The binder covers a patch of a TIGR01244 family phosphatase from Rhodobacterales where strands near the N-terminus, a helix near the C-terminus and neighboring loops meet. It is a 113-residue nanobody that reaches this surface with its three binding loops, CDR1, CDR2 and CDR3. All structures and outcomes here are computed predictions, not laboratory measurements.

Target sequence: MPMQVHKVTEKFTISGQISASDVPLIKASGFKTIMCNRPDGEEFGQPTAAIIKKAAEDHEMKFFYLPLGRSAITNELLEGFRDVVNGDHGSVFAYCRSGSRCGMLWNASQN

Starting binder: EVQLVESGGGVVQPGGSLRLSCVASRISVSFLETAWYRQTPGNQRDWLATIDIFGKTKYADSVKGRFTVSRDNAKNTVYLQMNSLRPEDTALYYCRDDFWGYWGQGTLVTVSS

Predicted complex (target, then binder):
């Protein structure tokens, strides 16, 4: 089944949690980079960032782990986020549990 | 940080309709999981409806078929359309951002003859 996505810009798309098996579809859709904004260990059975990273790299995609938990968005996280979305990383596919944290980070990055 | 403000409450007859508004500031509603709740005096807040960032909606059984949640990104607003109102729908209505969990002051709906 196709995963649900929210296209924020032509080069930045957000989603809820993905699996390793979703990665070939993300590649085929033209994305060069996957970014994880979800901390490992939030729920039982959650795919680790490492498993998704492996799948991304197996498909010649870059992977960045920039998790946002319930704490405030730090300047370090925000600058890392900007480096990924504004850098030479092609189209970026970001995910967390629901996609909302990805959107909040993007919104904060625009200030 | 994120602020949601409810409006549109009022007094309405049984069987009537109202549309509540939930206006966001400092963030697009398209990035929010927005939920509507209601509360009567002395009781806990009851969940009514949610719209997620993809536009998918869910409803509590008590309001399914009568209430509709929707989103207008241009006005940065989430709506709760309430139809076929009953006296037991009388309550203070809240919208809420599900991730950070902020509550507003609410908007009062009174359903009375």

Numbering runs sequentially along each chain, without an antibody scheme. Changes are always in the binder, and each trial is compared with the parent sequence, the best design so far.

## Trial 1

Problem: How does I27V/E33L/F99M fare?

Solution: It ranks far lower, with no reliable pose. In the parent sequence, Ile27 rests against target Met104 and Asn107, Glu33 forms a salt bridge with target Arg97, and Phe99 lies against target Arg70 and Arg101. Leucine cannot keep that bridge, but any of the changes may contribute.

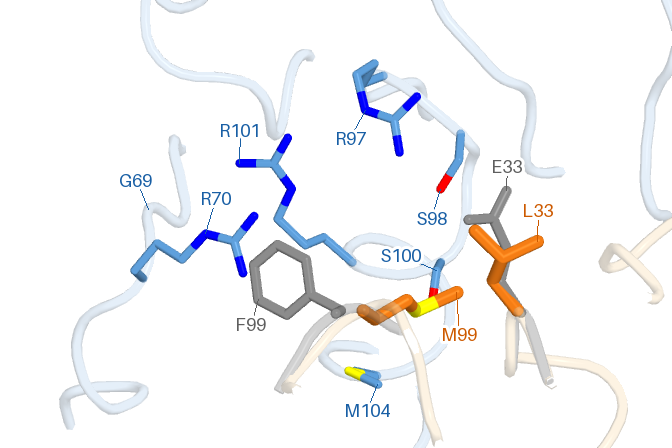
F99M/E33L overlaid on the parent pose near target Arg70, Arg97 and Arg101, with old side chains gray, new ones orange and target residues blue. Here and below, any dashes link polar atoms that lie close in one sampled model; the text counts only contacts that most of the models share.

## Trial 2

Problem: What follows from S30T/L32Q/E33D in CDR1?

Solution: The design ranks far lower and cannot be placed confidently. Ser30 originally grazes target His6, and Leu32 target Ser100 and Met104. Aspartate keeps the charge of Glu33 but may be too short to reach target Arg97, although its effect is not isolated.

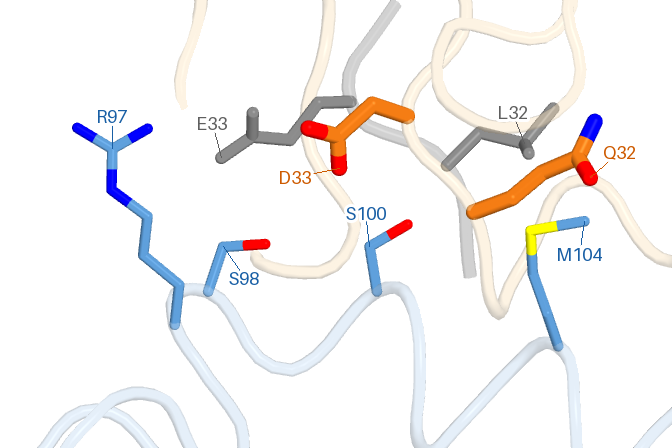
E33D/L32Q near target Arg97, Ser100 and Met104.

## Trial 3

Problem: What does S28P do in CDR1?

Solution: It ranks higher and joins the parent sequence. Serine makes no lasting contact, whereas proline brushes target Asn107, and binder Trp100 gains packing against target Arg70. Proline restricts the backbone and may steady the loop.

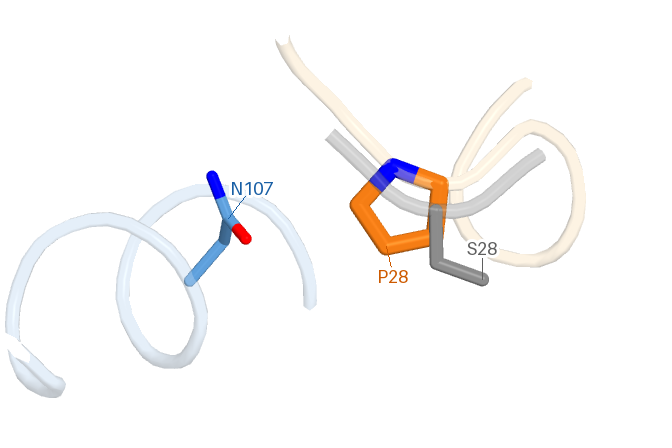
S28P beside target Asn107.

## Trial 4

Problem: Where does I53Y/K56V/D97L rank?

Solution: Far lower, and its pose is uncertain. Ile53 of CDR2 originally fits against target Ile14, Gly99 and Ser100, where tyrosine may be too bulky. Lys56 and Asp97 only skim target Gln4 and Met104, respectively, but losing their charges could also matter.

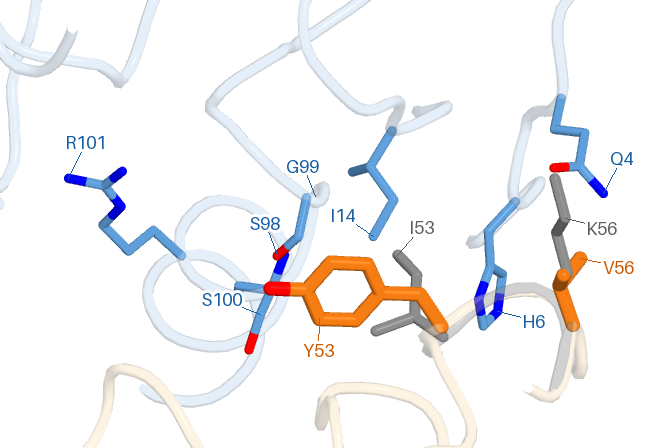
I53Y/K56V overlaid on the parent pose near target Gln4, Ile14 and Ser100.

## Trial 5

Problem: How does R26S/S30A/F99L compare?

Solution: It ranks lower. Ser26 lacks the backbone hydrogen bond that Arg26 makes to target Asn107, while Ala30 still grazes target His6. Leu99 keeps the backbone bond to target Arg70 but stops packing there, lying against target Ser100, Arg101 and Met104. Either loss could contribute.

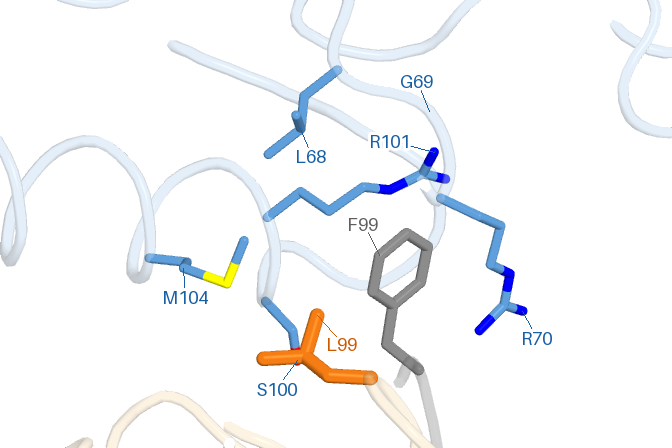
F99L among target Arg70, Ser100, Arg101 and Met104.

## Trial 6

Problem: What happens with L32Y/F54H/D97K?

Solution: The variant ranks far lower, without a dependable pose. Phe54 of CDR2 originally covers target Gln4, Val5, His6 and Ser15, which the smaller, more polar histidine may do less well. The other changes add bulk and reverse a charge near target Met104, so the cause is unresolved.

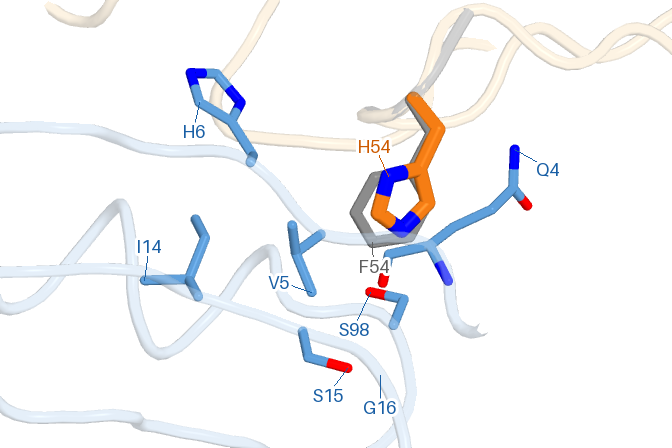
F54H overlaid on the parent pose near target Gln4, Val5, His6 and Ser15.

## Trial 7

Problem: How does F31L/F99Y/W100H fare?

Solution: It ranks far lower, and no trustworthy pose emerges. Three aromatic contacts change together. Phe31 originally sits between the target's strands and helix, Phe99 against target Arg70 and Arg101, and Trp100 against target Leu68, Arg70 and Met104. Smaller or more polar replacements plausibly loosen this packing.

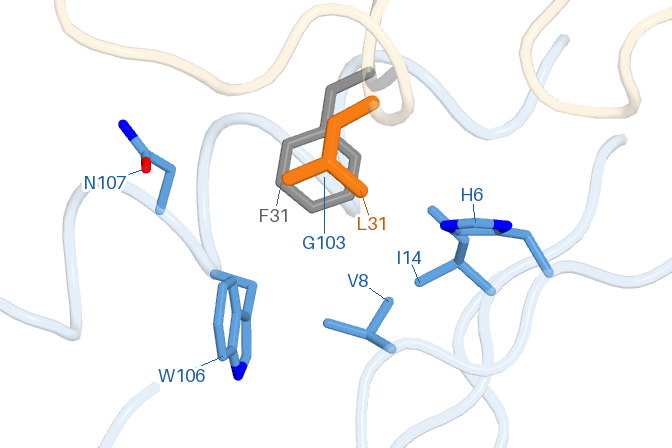
F31L near target His6, Val8, Ile14 and Trp106.

## Trial 8

Problem: What is the effect of P28A?

Solution: Alanine ranks lower. The light contact with target Asn107 disappears, and the loop may also lose some useful stiffness.

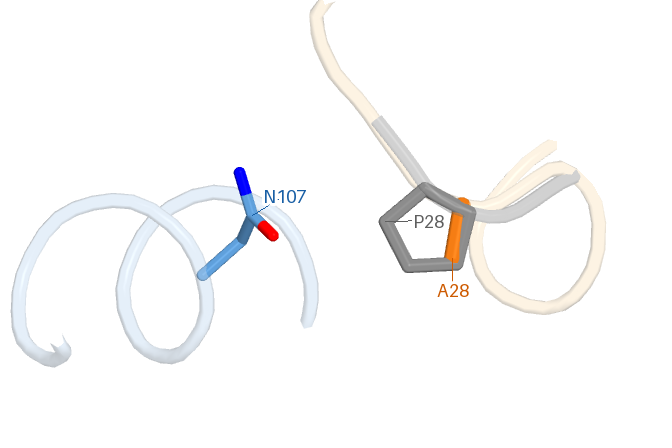
P28A beside target Asn107.

## Trial 9

Problem: Where does I27T rank?

Solution: About level with the parent sequence, which keeps Ile27. Isoleucine packs against target Met104 and Asn107, while the smaller, polar threonine only brushes them. This packing appears to add little by itself.

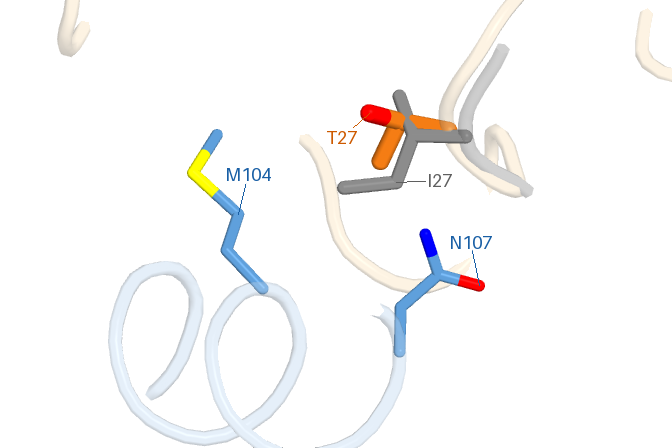
I27T beside target Met104 and Asn107.

## Trial 10

Problem: What does F31L do alone?

Solution: It ranks far lower. Phe31 contacts target His6, Val8, Ile14, Gly103, Trp106 and Asn107, with a backbone hydrogen bond to target Ser100. Leucine retains only the Gly103 contact, suggesting that this largely nonpolar pocket needs the reach of a flat ring as well as hydrophobicity.

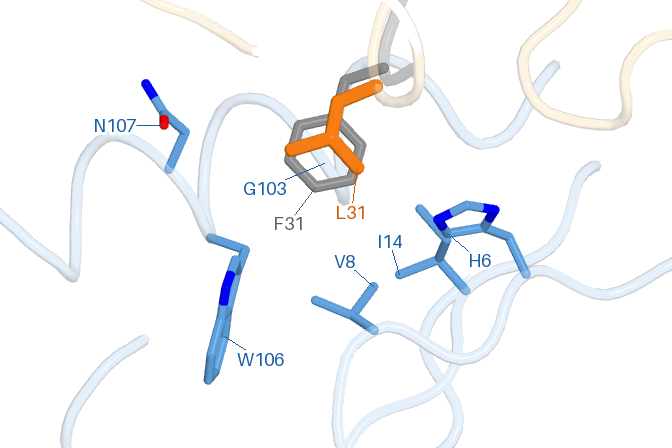
F31L among target His6, Val8, Ile14, Gly103 and Trp106.

## Trial 11

Problem: How does F99L fare alone?

Solution: This CDR3 change ranks lower. Leucine packs against target Ser100, Arg101 and Met104 but loses both the packing and the backbone bond to target Arg70. The packing loss recurs from trial 5, suggesting that a ring lying against this arginine is useful.

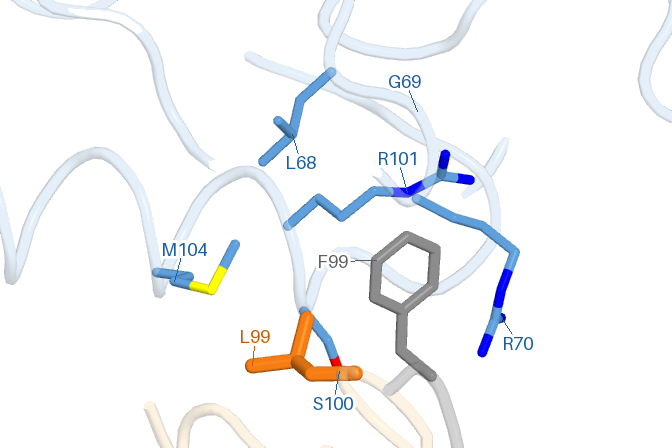
F99L near target Arg70, Arg101 and Met104.

## Trial 12

Problem: What follows from S30E/I53V/G101R?

Solution: The design ranks higher, and all three changes carry forward. The longer Glu30 hydrogen-bonds to target His6, and Val53 trades target Gly99 for His6 while keeping Ile14 and Ser100. Binder Pro28 and Phe54 gain packing against target Asn107 and Ser98, respectively. These gains may outweigh repulsion between the new binder Arg101 and target Arg70, but no single change can be credited.

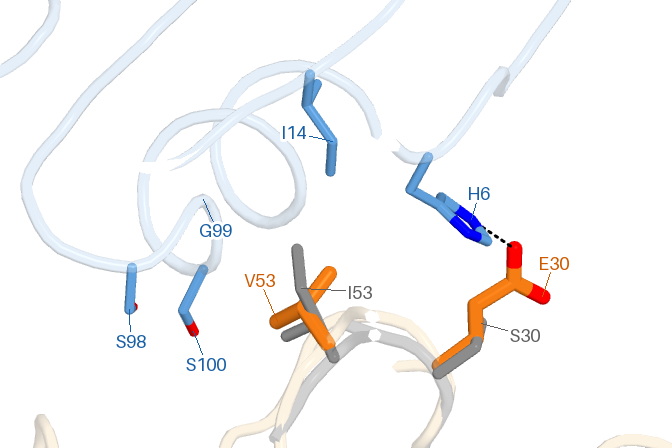
I53V/S30E near target His6, Ile14 and Ser100.

## Trial 13

Problem: What does G55I do in CDR2?

Solution: It ranks about the same and is not kept. Neither residue contacts the target steadily, so the added side chain probably has nothing to grip.

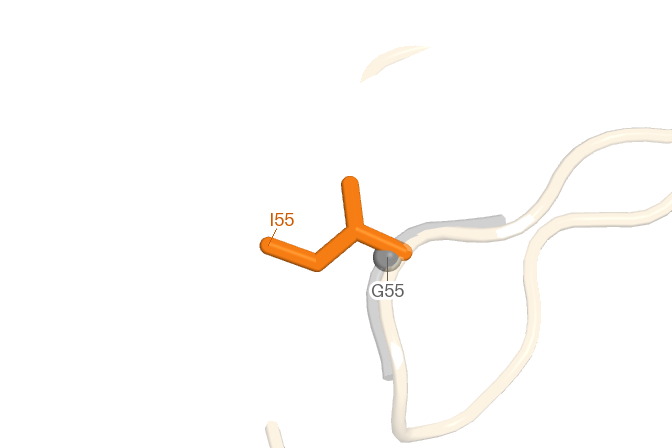
G55I, with no target residue close enough to draw.

## Trial 14

Problem: How does R26V/F31M/K56N compare?

Solution: It ranks far lower. Met31 keeps the backbone bond to target Ser100 but packs only against target Val8 and Gly103, probably underfilling the pocket. Binder positions 26 and 30 lose their hydrogen bonds to target Asn107 and His6, and Phe54 leaves target Ser98. Asn56 does gain a hydrogen bond to target Gln4.

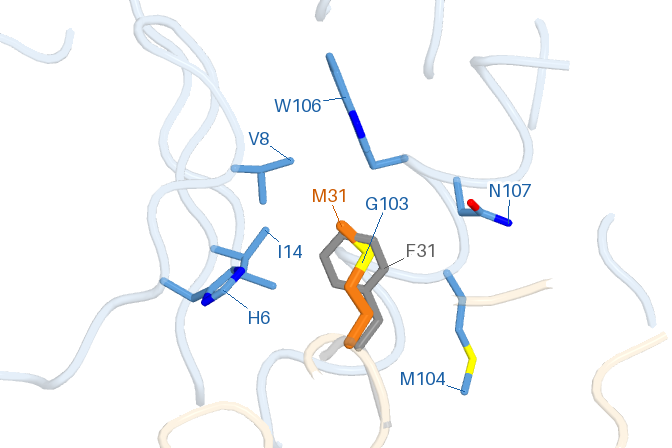
F31M among target Val8, Ile14, Gly103 and Trp106.

## Trial 15

Problem: Where does F31W rank?

Solution: Lower than the parent sequence. Tryptophan keeps all of phenylalanine's contacts, but binder Glu30 and Val53 both lose target His6, and Val53 picks up target Gly99. The larger ring seems to fill the pocket at its neighbors' expense.

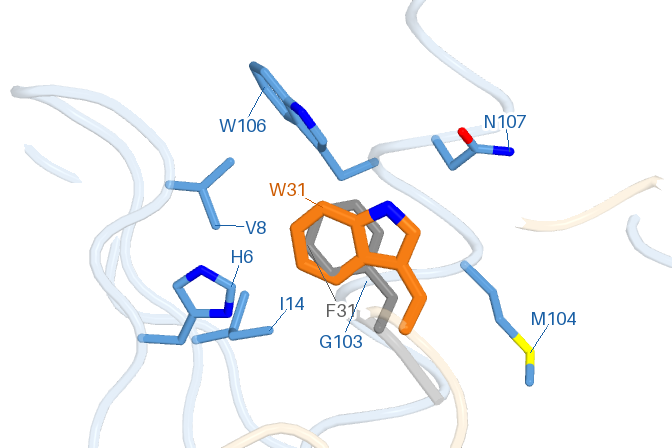
F31W among target His6, Ile14 and Trp106.

## Trial 16

Problem: What happens with P28S/K56N/D98E?

Solution: It ranks higher and becomes the parent sequence. Asn56 hydrogen-bonds to target Gln4, which lysine only skims. Ser28 touches target Asn107 more lightly than proline, while binder Ile27 gains packing there. Position 98 has no steady contact before or after. The new pairing of amides is a plausible reason, though it is never tested alone.

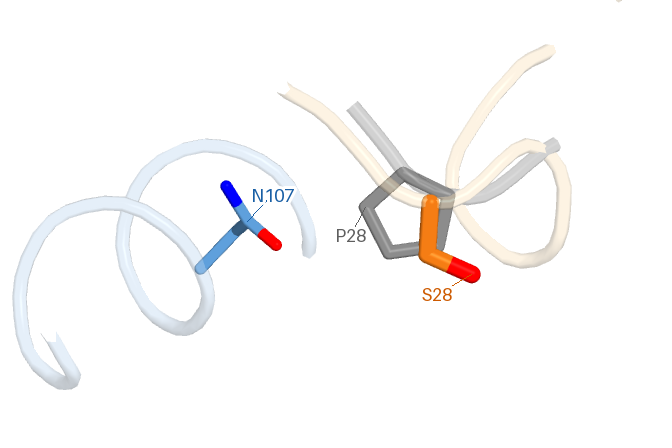
P28S beside target Asn107.

## Trial 17

Problem: How does I27V/F31L/L32Y fare?

Solution: The variant ranks far lower and cannot be placed reliably. It trims the side chain facing target Met104 and Asn107 at position 27 and enlarges the one near target Ser100 at position 32. F31L, already costly alone, may be enough to explain the result.

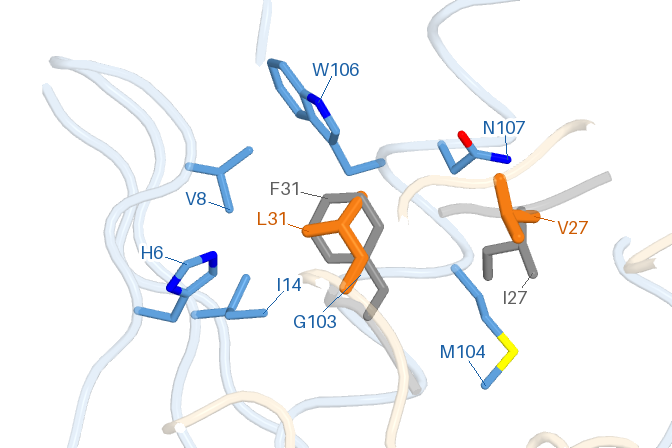
F31L/I27V near target Ile14, Met104, Trp106 and Asn107.

## Trial 18

Problem: What is the effect of E33A/D97Y/F99H?

Solution: It ranks far lower. Ala33 gives up the salt bridge to target Arg97 and makes a backbone bond to target Ser100. Tyr97 has no steady contact, and His99 keeps only target Arg101. CDR1 contacts also shift: the backbone bond to target Asn107 passes from binder Arg26 to Ser28, and Phe31 loses target Ile14. Losing target Arg70 and Arg97 together probably contributes.

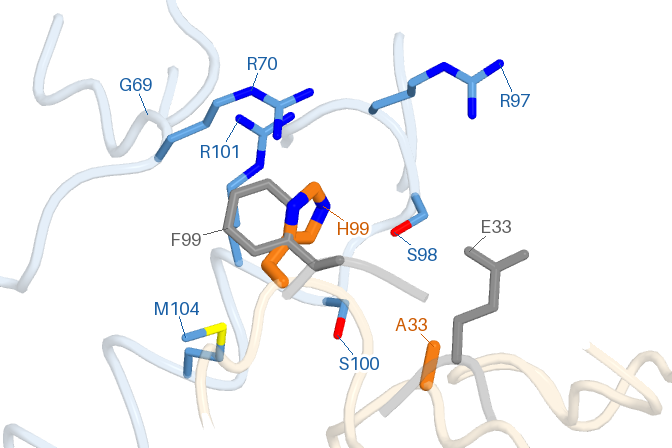
F99H/E33A near target Arg70, Arg97, Ser100 and Arg101.

## What the target wants

The best design comes from trial 16. It carries S30E/I53V/K56N/D98E/G101R, ranks far higher than the start and has a confidently predicted interface.

Final binder: EVQLVESGGGVVQPGGSLRLSCVASRISVEFLETAWYRQTPGNQRDWLATIDVFGNTKYADSVKGRFTVSRDNAKNTVYLQMNSLRPEDTALYYCRDEFWRYWGQGTLVTVSS

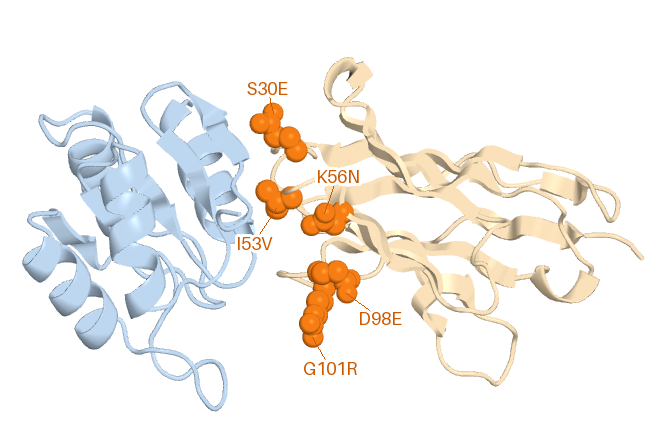
The final complex, with the target pale blue, the binder pale orange and side chains that differ from the start as orange spheres.

The predictions most clearly favor phenylalanine at binder position 31, between the target's strands and helix, and at 99, against target Arg70. With less direct evidence, they favor aromatic Phe54 and Trp100, a compact branched side chain at 53, and Glu33 opposite target Arg97. Hydrogen-bonding partners for target His6 and Gln4, here Glu30 and Asn56, appear in higher-ranking combinations.

Positions 27 and 55 tolerate the single changes tried, and proline at 28 helps in one setting but is not essential. The predictions argue against shrinking or enlarging Phe31, placing leucine at 99 and, more tentatively, shortening or neutralizing Glu33.